# Mutating a nanobody against a carbonic anhydrase

Target, carbonic anhydrase from Candidatus Levybacteria: MSGKAKIGETFFTSVGCMDGRVQKAVGEYASLLFGAEYPDTITRAGLDGAFAKEDIDPEVYEAIKAMIFVSVDKHSSYGIIVHGHEECAGNPVAHDQHKKDIKKSVETIKKMVTGRNIEVRGVYVRLNPRIKIEVVI

Starting nanobody, numbered sequentially along the chain: EVQLQESGGGLVQAGGSLRLSCAASGRTSDIDIVGWFRQAPGKEREFVAEINWDSGSTYYADSVKGRFTISRDNAKNTVYLQMNSLKPEDTAVYYCAALRLNPGIKKYWGQGTQVTVSS

Co-folded model of the target and the binder:
Amino acid sequence: MSGKAKIGETFFTSVGCMDGRVQKAVGEYASLLFGAEYPDTITRAGLDGAFAKEDIDPEVYEAIKAMIFVSVDKHSSYGIIVHGHEECAGNPVAHDQHKKDIKKSVETIKKMVTGRNIEVRGVYVRLNPRIKIEVVI
Amino acid sequence: EVQLQESGGGLVQAGGSLRLSCAASGRTSDIDIVGWFRQAPGKEREFVAEINWDSGSTYYADSVKGRFTISRDNAKNTVYLQMNSLKPEDTAVYYCAALRLNPGIKKYWGQGTQVTVSS
């Protein structure tokens, strides 16, 4: 069975923390933003922090990269949304540091997809007092 | 529920300006993000600009940065798109959309307003 999208199916790429509380909000926001229906949802706990490091764990980097390229190349992704969130166990830092981590993660992913004509956007998800999306880049 | 009504579209010469309005009515206190999108004939709908309802933070597509400005008038529950230095490539139907994240996630669309930029 080919992994390619069927005619008329539209995809975007979501990259961020595995936390279940943020997936629907990020997905619907990015669906609106990119004009695509289906999120290829790529997660790892505290991903924004992991991808913000100067010396990213090569195993983490390559695993995430492989999934991003399935989304971009096999599903013809309309765009990549990178996200982090408030009260993240895998990256337990303040709001401002999360936003810096997200910016760095976006830079890393832009370098990763150099040569593809694909937009990469970053958002920070607040959980308190209720879910909100803050655009970082 | 929320209803969105665009206005302000029309025909304008290249280099000119237009201001679009998106009037929101109904239960507008739950809206988190309002955006402008556009669709030219034969093309897919594309993002133009967005504004966070509470904070007023804005974001723009690269193609319109420096030329378009999104803003909000809280008293009128209206979002504006000021379009300056218009180009023929800006010709499209412009749509206002709103995203509610709580309670429950919902997207709302206006009917669209035509903008035509002649050279």

All structures and binding changes here were computed, and none was measured.

## Trial 1: I105→S

Consider I105→S in CDR3: predicted affinity was neither raised nor lowered relative to the starting design, which remained the incumbent. Isoleucine had rested against the target's helical K24, A25 and E28. Serine still touched E28 and hydrogen-bonded to the A25 backbone, so a polar contact may have offset the lost bulk.

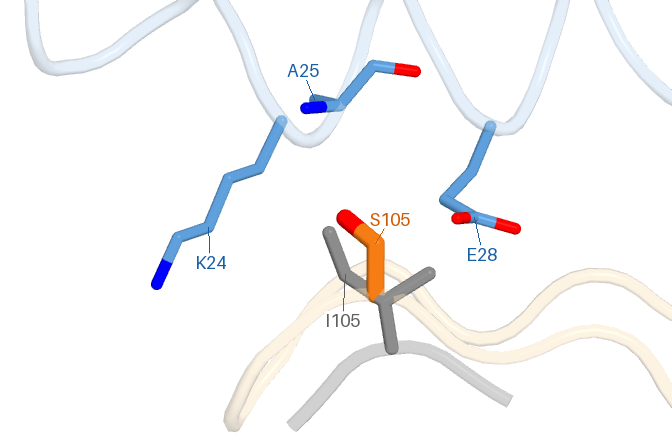
I105→S beside target K24, A25 and E28, with the old side chain gray, the new one orange and target residues blue. The close-ups each come from a single predicted structure, whose polar contacts are dashed; the discussion ignores those that don't recur across predictions.

## Trial 2: I33→H

For the I33→H variant, the interface was predicted to bind better, and it became the incumbent. This CDR1 position lay against the target's helical Y29 and strand residue I133. Histidine kept those contacts and added a hydrogen bond to the I133 backbone. Its flat ring may have fitted beside the tyrosine better than a branched side chain did.

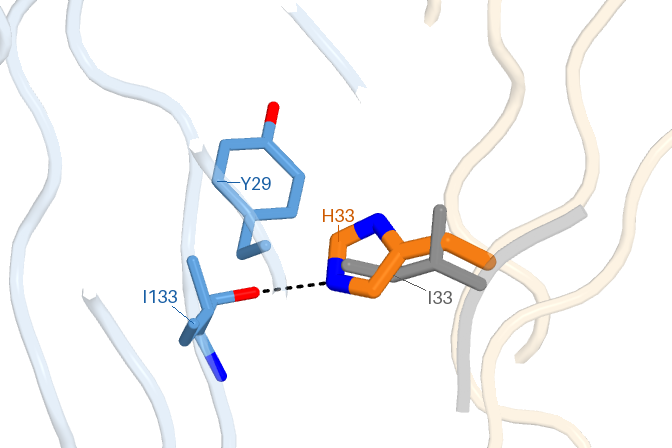
I33→H with target Y29 and I133.

## Trial 3: H33→Y

As a variant of the incumbent, H33→Y was a weaker predicted binder and was dropped. Tyrosine preserved the contacts with target Y29 and I133, including the backbone hydrogen bond, so the contacts did not explain the loss. Perhaps the longer, hydroxyl-tipped ring was harder to accommodate.

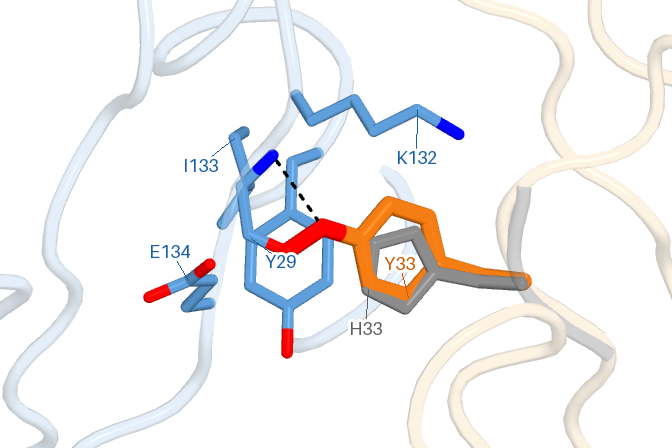
H33→Y with target Y29, K132, I133 and E134.

## Trial 4: Y59→R

I'd call Y59→R a loser for predicted binding, and the incumbent stayed. In CDR2, tyrosine had lain across target R121, V135 and I137. Arginine left V135 and I137, touched L33, and brought its positive charge close to R121. Repulsion between the arginines was a plausible cause.

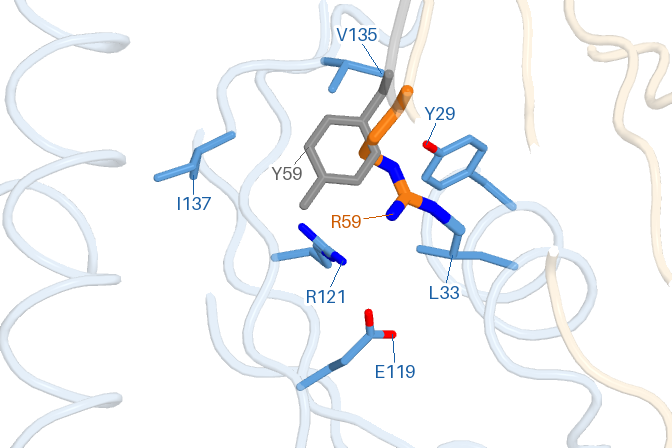
Y59→R with target Y29, L33, E119, R121, V135 and I137.

## Trial 5: D54→G

Judged against the incumbent, the D54→G variant's modelled hold on the target was looser, so aspartate stayed. This CDR2 residue had formed a salt bridge with target K132, whereas glycine made no lasting contact. The lost charge pair probably mattered, though glycine may also have made the loop floppier.

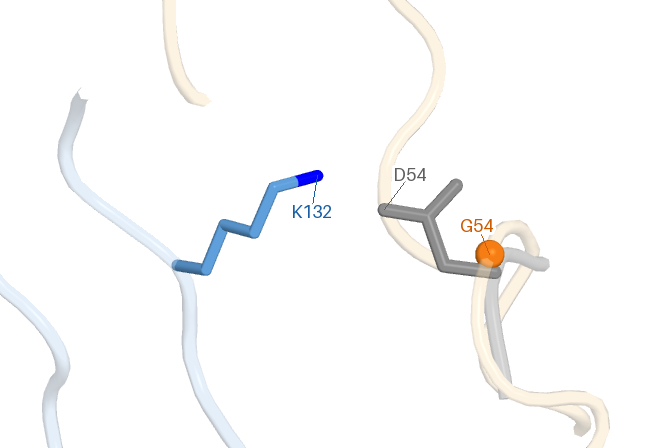
D54→G with target K132.

## Trial 6: H33→F

According to the structural model, H33→F left binding essentially unaffected, and histidine was kept. Phenylalanine touched target Y29 and I133 and reached V135, but could not make histidine's hydrogen bond to the backbone. Since tyrosine had made that bond and fared worse, ring size and fit seemed a better guide here than hydrogen bonding.

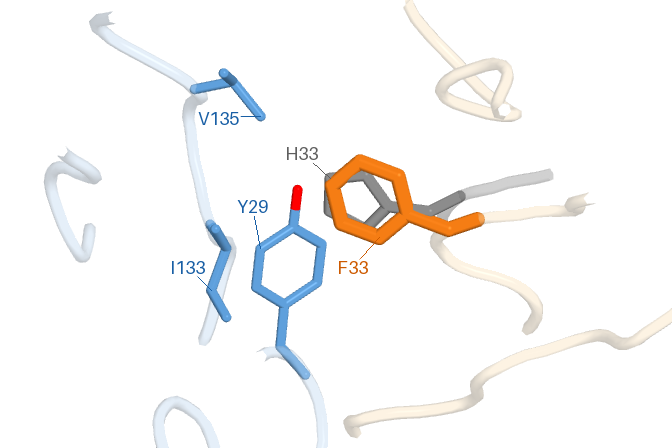
H33→F with target Y29, I133 and V135.

## Trial 7: L101→Y

Consider L101→Y in CDR3: it lowered predicted affinity relative to the incumbent and was discarded. Leucine had sat between the target's helix at A25 and its strand at K132 and I133. Tyrosine touched all of these plus I131, so missing contacts were not the explanation. I suspect a compact aliphatic group suited that space better than a rigid ring.

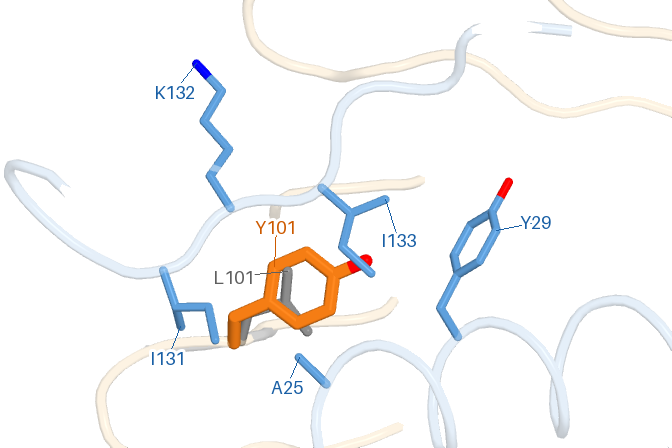
L101→Y with target A25, Y29, I131, K132 and I133.

## Trial 8: Y59→S and P103→E

For the variant with Y59→S and P103→E, the computed interface bound better, making it the new incumbent. Serine gave up tyrosine's contacts with target R121 and I137 and only grazed V135. In CDR3, proline had made no consistent contact, and glutamate just brushed the target's loop residue R130.

Elsewhere, binder D30 gained a salt bridge with R130, and binder A97 and N102 met target L32 and I131 respectively, while H33 lost its backbone hydrogen bond. The binder may have settled differently, but neither mutation was tested alone, so neither could take the credit.

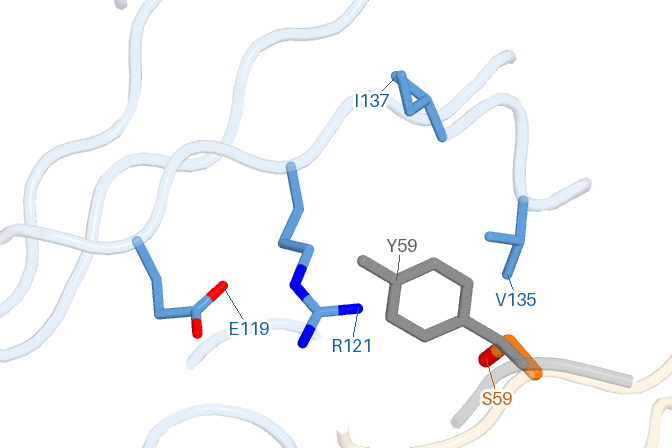
Y59→S with target E119, R121, V135 and I137.

## Trial 9: N102→D

As a variant of the incumbent, N102→D was expected to be a weaker binder and was not kept. This CDR3 asparagine had touched target R130 and I131 and hydrogen-bonded to the I131 backbone. Aspartate formed a salt bridge with R130 but lost I131 altogether. An amide can donate a hydrogen bond where a carboxylate cannot, and that backbone link was apparently worth more than an exposed charge pair.

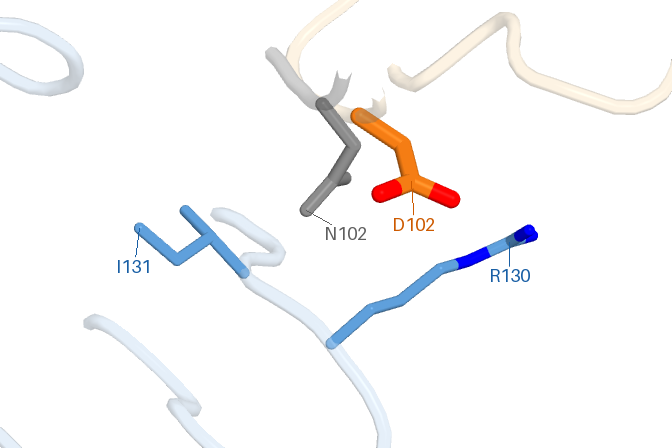
N102→D with target R130 and I131.

## Trial 10: D30→S and E103→Q

I'd call D30→S with E103→Q neutral for predicted binding, and the incumbent stood. The mutations removed acids from CDR1 and CDR3, and neither replacement stayed in touch with target R130. However, binder D54 picked up a salt bridge to that arginine, and H33 regained its hydrogen bond to the target's I133 backbone. These shifts may have covered the loss.

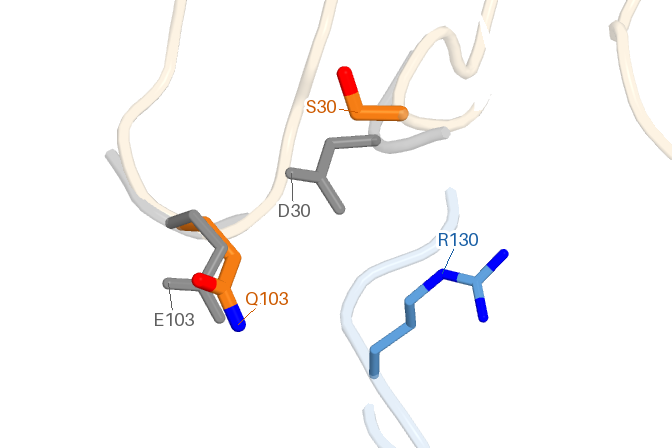
D30→S and E103→Q with target R130.

## Trial 11: D30→Y

Judged against the incumbent, the D30→Y variant's predicted hold was neither firmer nor looser, so D30 remained. Tyrosine lay against target R130 in place of the salt bridge, and binder D32 gained a hydrogen bond to the target's I133 backbone. Aromatic rings can pair well with arginine, and position 30 did not appear to need a charge.

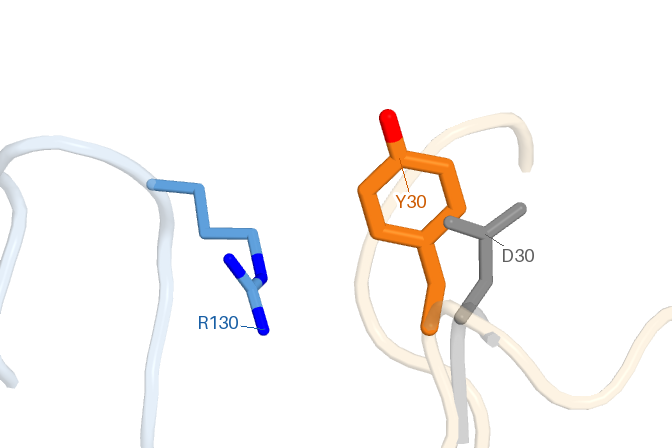
D30→Y with target R130.

## Trial 12: E103→D

According to the structural model, E103→D made no real difference to binding, and glutamate was retained. The shorter acid turned a glancing contact with target R130 into a salt bridge. Again, pairing with this arginine seemed to earn little, possibly because water competes for charges on a surface loop.

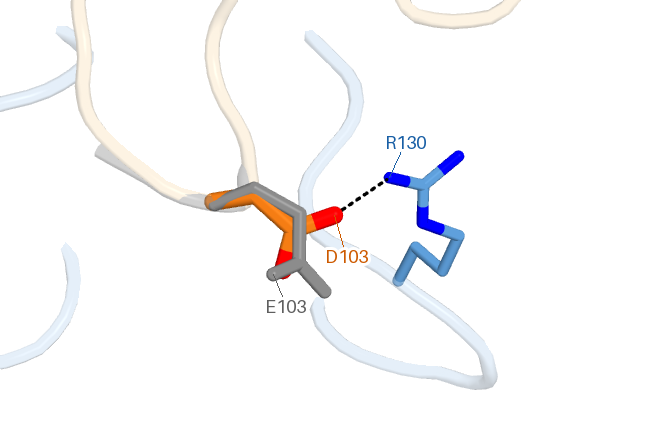
E103→D with target R130.

## Trial 13: N52→D

Consider N52→D in CDR2: it raised predicted affinity and replaced the incumbent. Asparagine had hydrogen-bonded to the target's I133 backbone, whereas aspartate formed a salt bridge with K132. Binder D32 also engaged that lysine, through a salt bridge, a backbone hydrogen bond and close packing.

Binder A97, I105 and K107 each lost a contact with the target's helical face. Gathering acids around K132, which is held on a strand, apparently outweighed those losses.

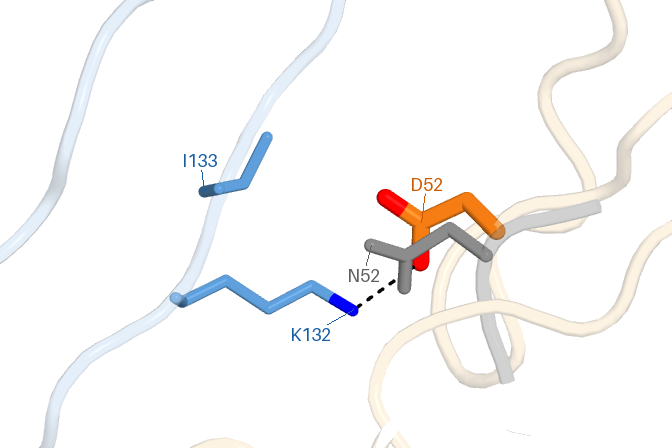
N52→D with target K132 and I133.

## Trial 14: D52→F and N102→D

For the variant with D52→F and N102→D, the interface was predicted to bind far worse, and both were rejected. Phenylalanine lay against target Y29, I133 and V135, but the salt bridge from position 52 to K132 vanished, as did binder D32's contacts with that lysine. D102 touched R130 and again lost I131. N102→D had already been unfavorable alone, so the whole drop could not be assigned to phenylalanine.

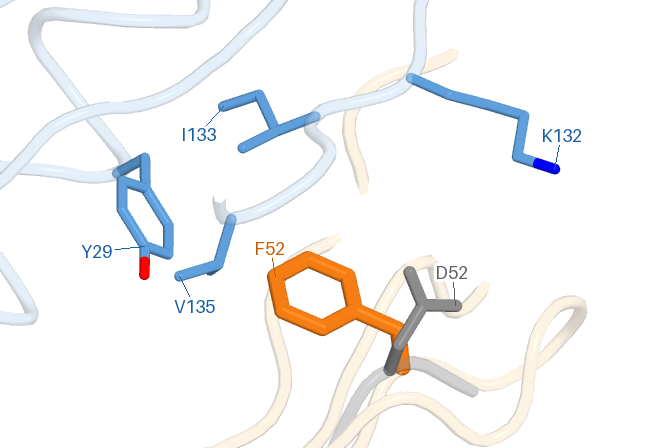
D52→F with target Y29, K132, I133 and V135.

## Trial 15: D32→V and D52→T

As a variant of the incumbent, D32→V with D52→T was a far weaker predicted binder and was set aside. Both aspartates had formed salt bridges with target K132, and D32, in CDR1, had also hydrogen-bonded to the I133 backbone. The variant could not be placed reliably on the target, so its contacts were unknown. Removing both charges plausibly undid an anchor, though their separate shares were not resolved.

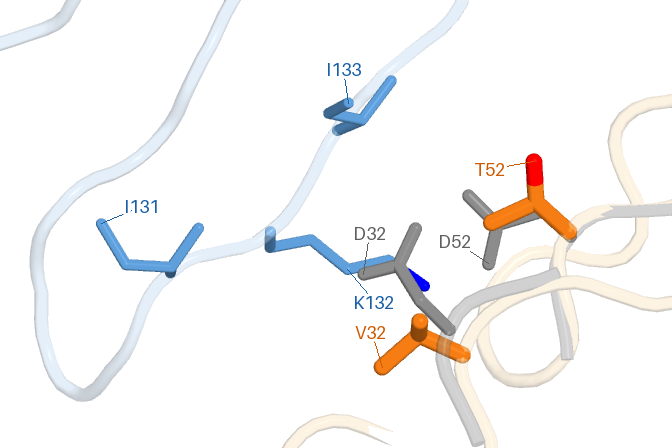
D32→V and D52→T, with the variant overlaid on the earlier design's pose, beside target I131, K132 and I133.

## The final design

The best design came from trial 13 and carried I33→H, N52→D, Y59→S and P103→E. It was predicted to bind far better than the start, with a confidently modelled interface.

Final sequence: EVQLQESGGGLVQAGGSLRLSCAASGRTSDIDHVGWFRQAPGKEREFVAEIDWDSGSTSYADSVKGRFTISRDNAKNTVYLQMNSLKPEDTAVYYCAALRLNEGIKKYWGQGTQVTVSS

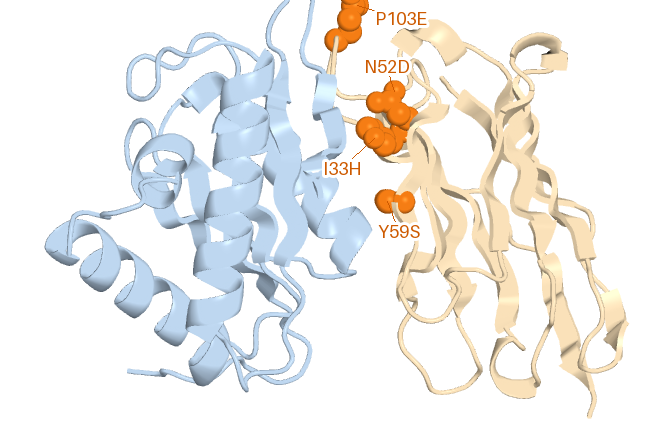
The whole final complex, with the target pale blue, the binder pale orange and side chains that differ from the start as orange spheres.

## What this target wants from a binder

The predictions favored acids around target K132, supplied by binder D32, D52 and D54. Beside them, they favored a modest ring at binder position 33 (histidine or phenylalanine) against target Y29 and I133, leucine over tyrosine at 101, and asparagine at 102 to bond with the target's I131 backbone.

Other contacts were present in the final model but never tested by mutation. Binder F37, F47, L99 and W109 covered the target's helical Y29, L32 and L33. Binder E50 paired with target R121 and Y29, K107 with E28, and E44 with Y78.

Binder positions 30, 103 and 105 looked tolerant, and salt bridges to target R130 brought no clear predicted gain. Serine served at binder position 59, where it hydrogen-bonded to target R121 in the final model. The predictions argued against a positive charge near R121, tyrosine at binder position 33 or 101, aspartate at 102, and stripping acids away from the target's K132.